Student: The target is immunity protein 50 of a polymorphic toxin system, from the Rhizobium/Agrobacterium group, possibly just one domain of it.

Its sequence is MGNYFQQKTDGHSPCDQTCFVQMTDITFDSENVSLEMGFLELDPNDQRSTRWSVRLGIKHSTGCFSYLATDVWFDTDMWDKFRIDLSSKEPKILKLLDMSEYFRFVIERTATCFEITIQLHEPIISQGTIRLEAHLKSDLDGPFLRNLGDAFGACPKFW

The starting minibinder is YSSPKTERELARLKAEFARRGAGTLEEKAKVIFELIDELEQEGTEEAMMAIKALYLVYAALKQ

Modelled complex:
């Protein structure tokens, strides 16, 4: 039963939990990247693992692709560090990694630009592994980092 | 500012803390997570908004 191509685990996740995905807490849009994230839950047992919906769009002149997942987990310390780093001039590398590192959003400040790497690594599926990757550059004085920092800064802290 | 829904949930929560004798931070957190579980069973948009308000109260209690 569980493997038609909505290919979810087919525990028939309660439709109610899917409904909560629509309350977006982070909205970021730029020429080549869109990101929407919504907080879904805090694990009550460890009170440090958070589950999020993530919608990522990568756009270019001849097409786009999009990614939607509702089961992306971030450690609160990792999340908090990324948010702080977005508003600081000091870190050379900013990382937002889910706990399995299937979703990776990495920003490196170089002497001339921000280098942005977004990676999606689908777990092993019946035919193998899926990896998607985008590499972008942004001017040090451009709006990308500021707007991303504003988007994350506007998100309430649920933990 | 807190929204009217947040104020209502906070008032409900204070009454629940008193009813259960939940004095410690750990006891209050347990009450909050139990209320979140109940609201998740409702599945309404109104319940979803209340759930997020409860998480904000939880975060504030940890400050």
């Amino acid at each position: 039963m569980g493997n038609y191509f909505q290919q979810k685990t087919d525990g028939h996740s309660p439709c109610d939990q899917t409904c909560f995905v629509q309350m977006t807490d982070i909205t970021f849009d730029s020429e080549n990247v869109s990101l929407e994230m919504g907080f879904l839950e805090l694990d009550p047992n460890d009170q440090r693992s958070t589950r999020w919906s993530v919608r990522l769009g990568i756009k270019h002149s001849t097409g786009c692709f999009s990614y939607l997942a509702t089961d992306v987990w971030f450690d609160t310390d990792m999340w908090d560090k990324f948010r702080i780093d977005l508003s600081s001039k000091e870190p050379k590398i900013l990382k937002l990694l889910d706990m399995s590192e299937y979703f990776r959003f990495v920003i490196e400040r170089t002497a001339t630009c921000f280098e942005i790497t977004i990676q999606l690594h689908e777990p092993i599926i019946s035919q193998g592994t899926i990896r998607l990757e985008a590499h972008l550059k942004s001017d040090l004085d451009g709006p990308f980092l500021r707007n991303l920092g504003d988007a994350f800064g506007a998100c309430p802290k649920f933990w | 500012y807190s929204s009217p829904k947040t104020e209502r949930e906070l008032a409900r929560l204070k009454a629940e803390f008193a009813r259960r004798g939940a004095g410690t931070l750990e006891e209050k957190a347990k009450v909050i997570f139990e209320l979140i579980d109940e609201l998740e069973q409702e599945g309404t948009e109104e319940a979803m908004m209340a759930i997020k308000a409860l998480y904000l109260v939880y975060a504030a209690l940890k400050q």

What is the site like?

Tutor: It combines target strand residues, including Asp25 and Phe39 through Leu42, with loop residues such as Met23, Pro44, Gln47, Phe158 and Trp159. The binder meets them mainly with its third helix. All structures and binding changes here are a model's predictions, and none is an observation. Each mutant is compared with the template, the best design up to that point.

Student: What does changing the binder's alanine 59 to glycine do?

Tutor: Predicted binding is about unchanged, so the template stays. Ala59, in helix 3, rests against the target's Phe158 and Trp159. Glycine only grazes them and the pose shifts, suggesting that this methyl group is dispensable.

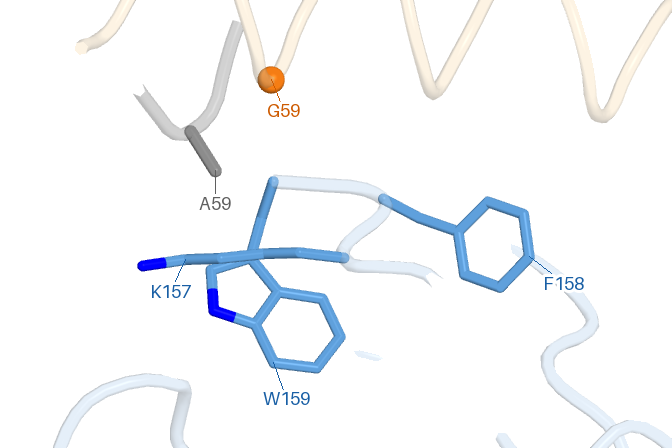
Alanine 59 to glycine near target Phe158 and Trp159, with the old side chain gray, the new orange and target residues blue. These views use one predicted model apiece and draw its polar contacts as dashes; the description keeps to bonds found in a majority of the models.

Student: And tyrosine 55 to arginine with tyrosine 58 to serine?

Tutor: That mutant is predicted to bind far more weakly, and cannot be placed reliably. In the template, Tyr55 lies against the target's Phe39, Glu41, Leu42 and Phe158 and hydrogen-bonds to the Leu42 backbone. Tyr58 contacts target Leu42 and Trp159 and hydrogen-bonds to Gln47. Losing both rings probably strips away much nonpolar contact.

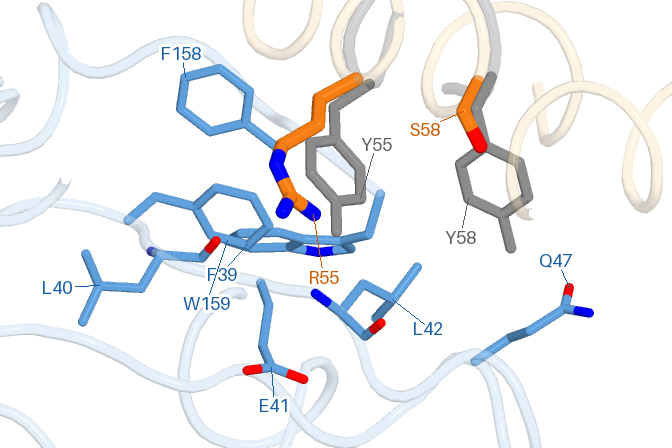
Tyrosine 55 to arginine and tyrosine 58 to serine, overlaid on the template near target Phe39, Leu42, Gln47 and Trp159.

Student: What about leucine 35 to valine?

Tutor: It is expected to enhance affinity, and becomes the template. Neither side chain at this helix 2 position makes lasting contact with the target, so the contacts leave the gain unexplained.

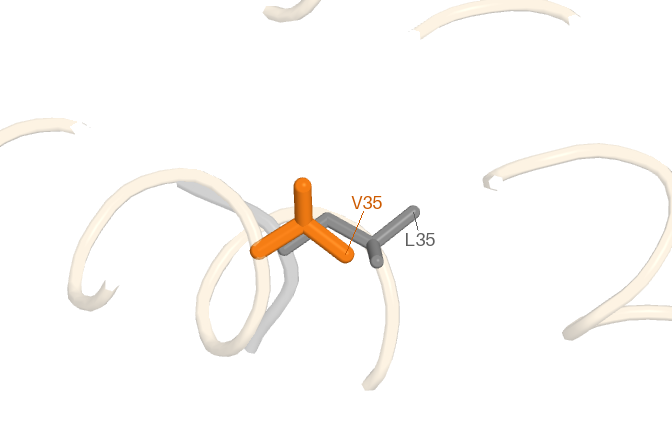
Leucine 35 to valine, with no target residue close enough to draw.

Student: Glutamate 46 to aspartate?

Tutor: The computed effect is roughly neutral, and Glu46 stays. Neither acid engages the target from this spot in helix 3. The binder's Lys52 gains a hydrogen bond to the backbone of target Phe39, without evident benefit.

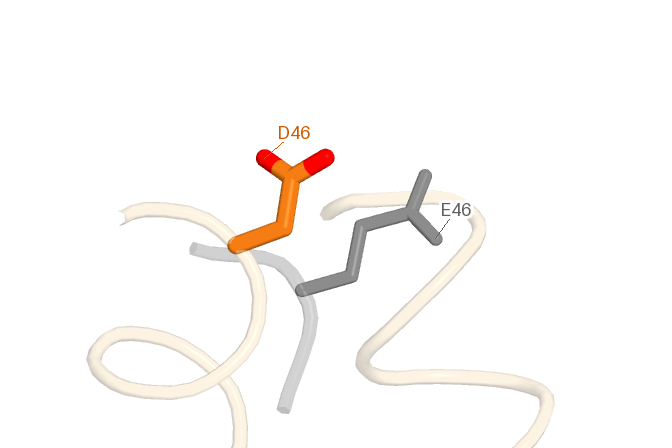
Glutamate 46 to aspartate, with no target residue within drawing range.

Student: How does leucine 56 to glutamate fare?

Tutor: It is computed to be strongly unfavorable. Leu56, in helix 3, leans on the target's Phe158, whereas the mutant has no dependable pose. Burying a carboxylate against that ring would probably cost hydration with little in return.

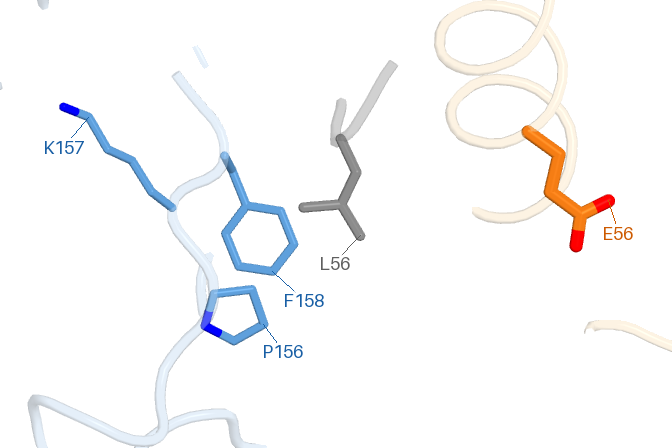
Leucine 56 to glutamate, overlaid on the template beside target Pro156, Lys157 and Phe158.

Student: Glutamate 45 to tyrosine, together with tyrosine 55 to methionine?

Tutor: This is a much poorer predicted binder. Tyr45, early in helix 3, makes fuller contact with target Met23 than the glutamate does. Met55 still meets target Phe39, Leu42 and Phe158, but loses Glu41 and the hydrogen bond to the Leu42 backbone, while the binder's Tyr58 loses target Trp159. Nonpolar bulk may be insufficient at 55, though either substitution could contribute.

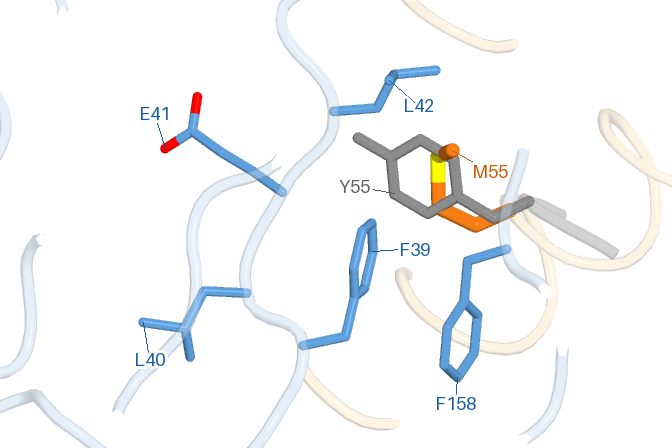
Tyrosine 55 to methionine among target Phe39, Glu41, Leu42 and Phe158.

Student: What happens with phenylalanine 33 to histidine and lysine 52 to leucine?

Tutor: The pair is expected to reduce affinity sharply, and the pose becomes uncertain. The template's Phe33, in helix 2, covers target Leu42, Pro44 and Gln47. Its Lys52 forms a salt bridge with target Asp25 and lies along Phe158. Histidine is more polar than phenylalanine and leucine cannot pair with an acid, so both may hurt.

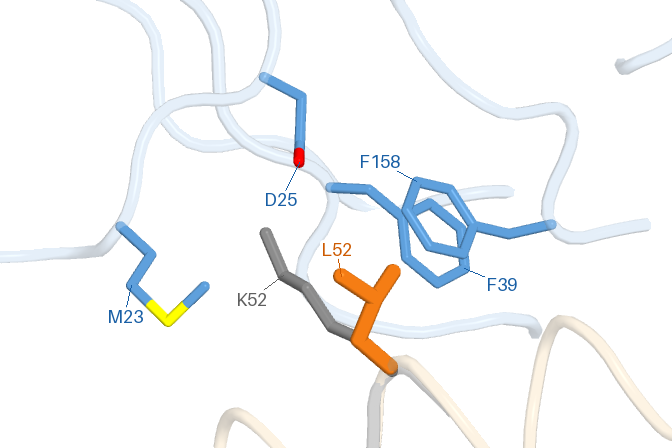
Lysine 52 to leucine, overlaid on the template near target Met23, Asp25 and Phe158.

Student: And leucine 56 to isoleucine with tyrosine 58 to leucine?

Tutor: This mutant is predicted to bind more tightly, and both substitutions enter the template. Ile56 keeps target Phe158 and also reaches Pro156. Leu58 only brushes target Leu42 and Gln47, giving up Trp159 and the hydrogen bond to Gln47, which the binder's Lys62 now supplies. A better fit at 56 and that handover may explain the gain, but neither substitution is tested alone.

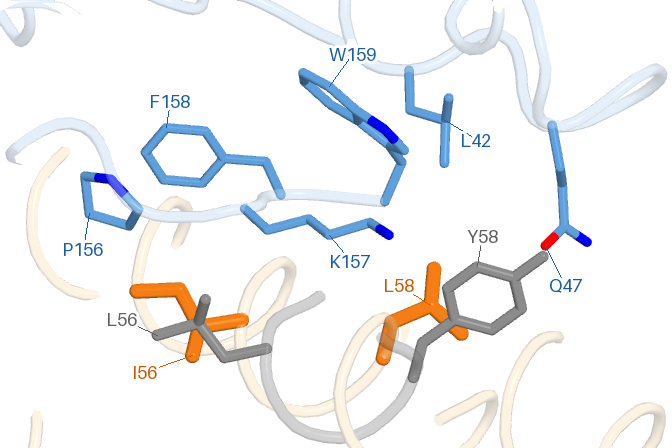
Leucine 56 to isoleucine and tyrosine 58 to leucine near target Leu42, Gln47, Pro156 and Phe158.

Student: What of tyrosine 1 to glutamine plus glutamate 40 to arginine?

Tutor: Together they are computed to be favorable, and both carry forward. Gln1 gives up the terminal tyrosine's contacts with target Met23, Pro156 and Phe158 and its hydrogen bond to Asp25. In helix 2, where Glu40 has no regular partner, Arg40 hydrogen-bonds to the backbone of target Leu40 and lies against Glu41. Those additions may outweigh the losses and the nearby positive charge of target Arg51, though the credit cannot be divided.

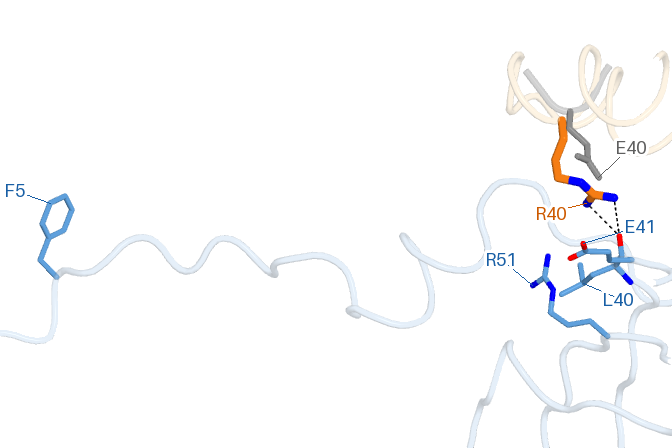
Glutamate 40 to arginine near target Leu40, Glu41 and Arg51.

Student: Threonine 44 to aspartate with lysine 52 to arginine?

Tutor: That gives a poorer predicted binder. Loop position 44 stays off the target either way. Arg52 keeps the salt bridge with target Asp25 and contact with Phe158, but rests against Met23 without lysine's hydrogen bond to its backbone. The binder's Ala59 picks up target Lys157. The broader arginine tip may fit less well, although Asp44 could also matter.

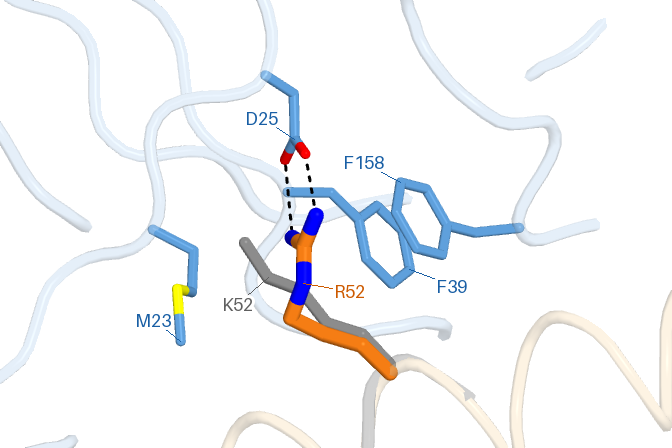
Lysine 52 to arginine near target Met23, Asp25 and Phe158.

Student: How about glutamate 45 to aspartate and lysine 62 to glycine?

Tutor: They are expected to reduce affinity greatly. In this template Glu45 sits against target Met23, which the shorter aspartate scarcely reaches. Gly62 loses the hydrogen bond to target Gln47 and may also loosen the end of helix 3. Either change could drive the drop.

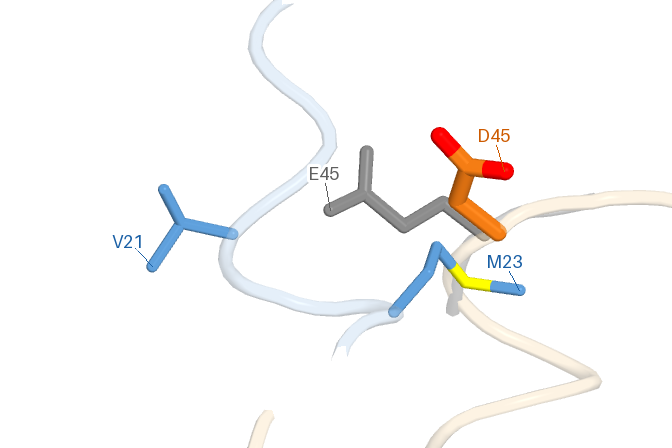
Glutamate 45 to aspartate beside target Val21 and Met23.

Student: Lysine 52 to phenylalanine?

Tutor: The mutant is predicted to bind much more weakly, with no trustworthy placement. A phenyl ring can replace neither lysine's salt bridge with target Asp25 nor its hydrogen bond to the Met23 backbone. This lone substitution suggests that those polar partners matter, despite the aromatic target Phe158 alongside.

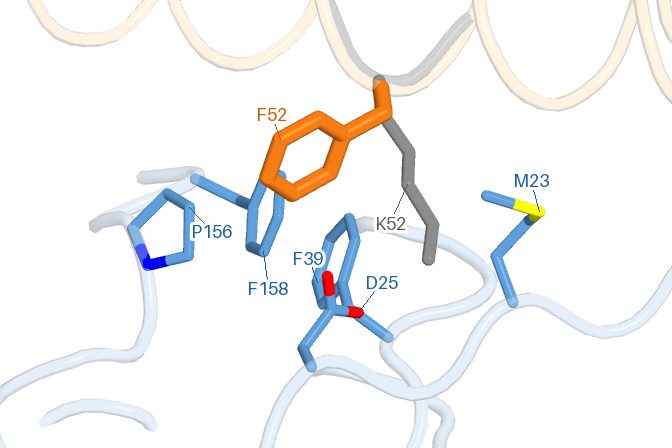
Lysine 52 to phenylalanine, overlaid on the template near target Met23, Asp25 and Phe158.

Student: Phenylalanine 33 to alanine?

Tutor: It is computed to be highly unfavorable. The ring covers target Pro44 and Gln47, and alanine holds neither. The binder's Met49 also loses target Met23, so Phe33 may help seat the wider interface.

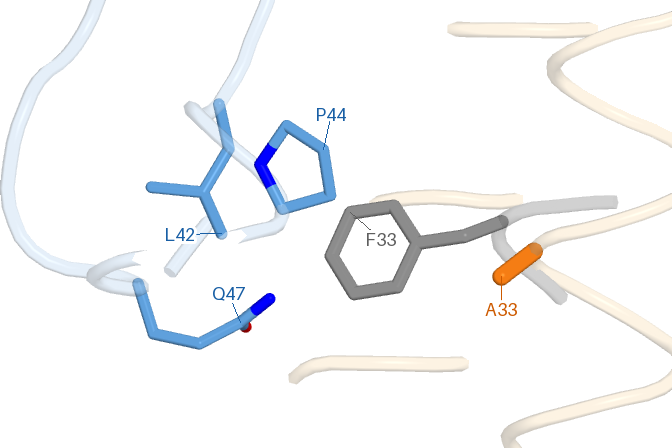
Phenylalanine 33 to alanine near target Leu42, Pro44 and Gln47.

Student: What follows from glutamate 45 to arginine with isoleucine 56 to valine?

Tutor: The mutant is predicted to bind more weakly. Arg45 still meets target Met23, while Val56, a carbon smaller, keeps Phe158 but loses Pro156. That lost contact is a plausible cause, though the charge reversal at 45 may contribute.

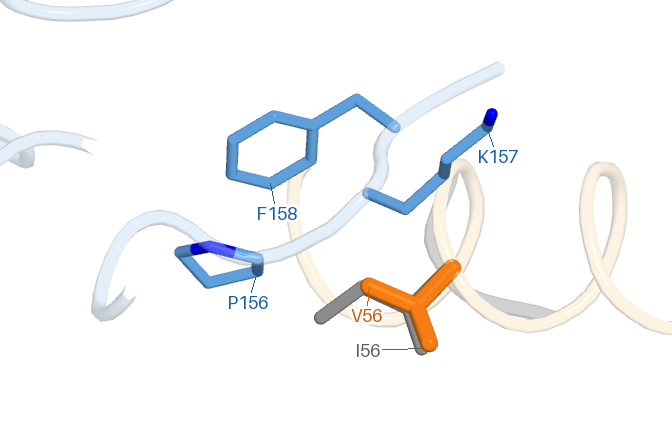
Isoleucine 56 to valine beside target Pro156, Lys157 and Phe158.

Student: And lysine 52 to arginine with leucine 58 to isoleucine?

Tutor: This is a far poorer predicted binder. Arg52 again keeps target Asp25 and Phe158 but lacks the bond to the Met23 backbone. Ile58, like leucine, just skims target Leu42 and Gln47. The binder's Phe33 gains target Leu42, while its Arg40 loses Glu41. Both Arg52 mutants miss the same hydrogen bond, which suggests it matters, but each carries a second substitution.

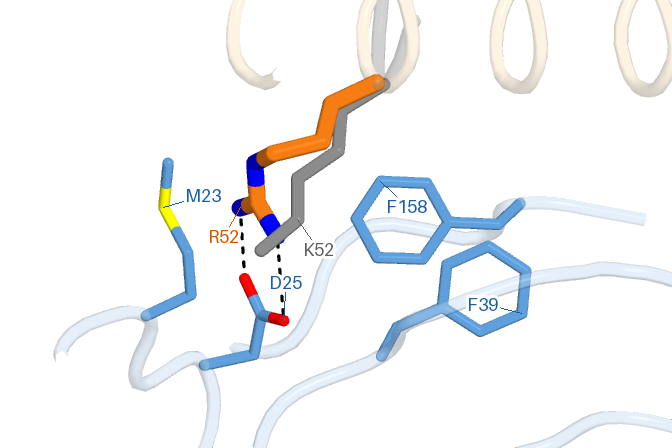
Lysine 52 to arginine among target Met23, Asp25, Phe39 and Phe158.

Student: Glycine 43 to alanine with glutamate 45 to glutamine?

Tutor: These are expected to reduce affinity. Ala43 loses glycine's faint touch on target Phe20, while Gln45 preserves contact with Met23. Such small contact changes explain little. The loop between helices 2 and 3 may favor glycine's flexibility, or the charge at 45 may count.

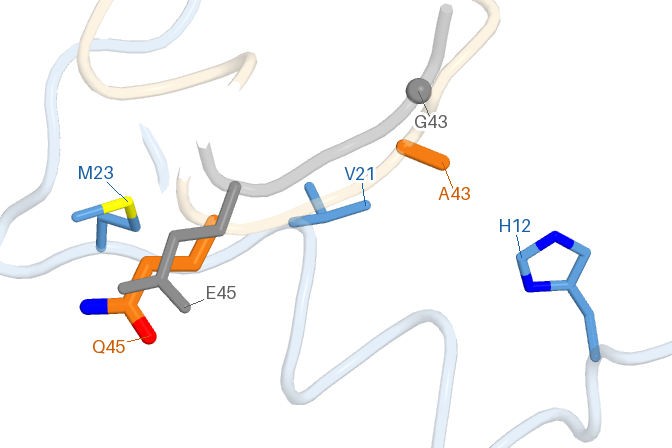
Glycine 43 to alanine and glutamate 45 to glutamine near target His12, Val21 and Met23.

Student: What about glycine 43 to methionine and threonine 44 to methionine?

Tutor: The combination is computed to be very unfavorable, and its position on the target is unresolved. In the template these residues offer only Gly43's light contact with target Phe20. Two long side chains might distort the loop or crowd the interface.

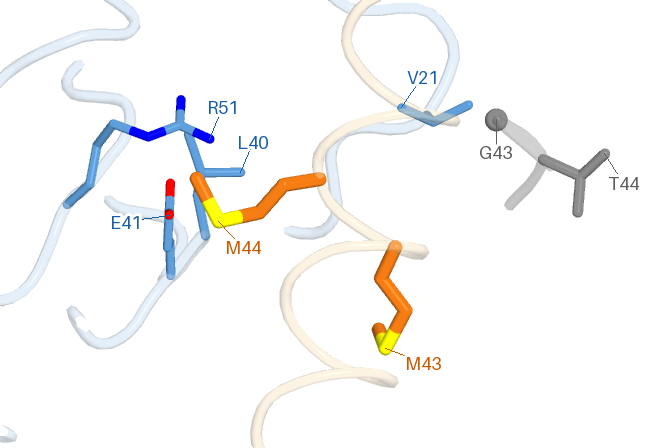
Glycine 43 and threonine 44 to methionine, overlaid on the template near target Val21, Leu40, Glu41 and Arg51.

Student: Phenylalanine 33 to lysine?

Tutor: Lysine makes it a much poorer predicted binder. It loses target Pro44 and hardly reaches Gln47, and added contact between the binder's Lys52 and target Asp25 does not compensate. As with alanine, the inference is that this patch favors a broad nonpolar face.

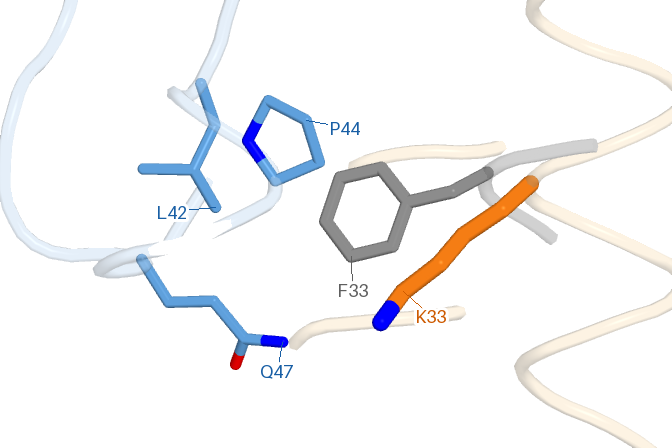
Phenylalanine 33 to lysine beside target Leu42, Pro44 and Gln47.

Student: Which design comes out best overall?

Tutor: The template carrying Gln1, Val35, Arg40, Ile56 and Leu58. It is predicted to bind far more tightly than the start, with a confidently modelled interface.

Its sequence is QSSPKTERELARLKAEFARRGAGTLEEKAKVIFEVIDELRQEGTEEAMMAIKALYIVLAALKQ

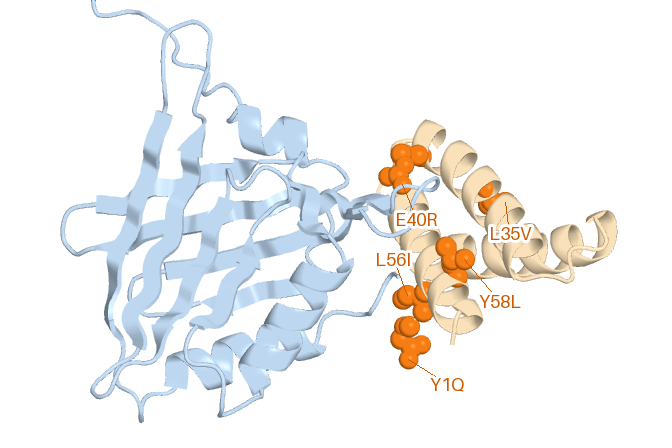
The final complex, with the target pale blue, the binder pale orange and side chains that differ from the start as orange spheres.

Student: So what does this target want from a binder?

Tutor: The predictions favor nonpolar contact anchored by well-placed polar groups. On the binder, that means phenylalanine at 33 over target Pro44 and Gln47, lysine at 52 joining target Asp25 and the Met23 backbone, and tyrosine at 55 between target Phe39, Leu42 and Phe158. Position 56 suits a nonpolar side chain, with isoleucine reaching both target Pro156 and Phe158.

Support comes from the binder's Glu45, Met48 and Met49 around target Met23, its Arg40 at the target's Leu40 backbone, and its Lys62 at target Gln47. Position 58 can do without a ring, and 59 tolerates glycine.

The predictions argue against a small or charged residue at 33, an aromatic at 52 and an acid at 56. Less certainly, since the evidence comes from paired substitutions, they also discourage arginine at 52, replacing Tyr55, shortening the side chains at 45 and 62, and adding bulk to the loop at 43 and 44.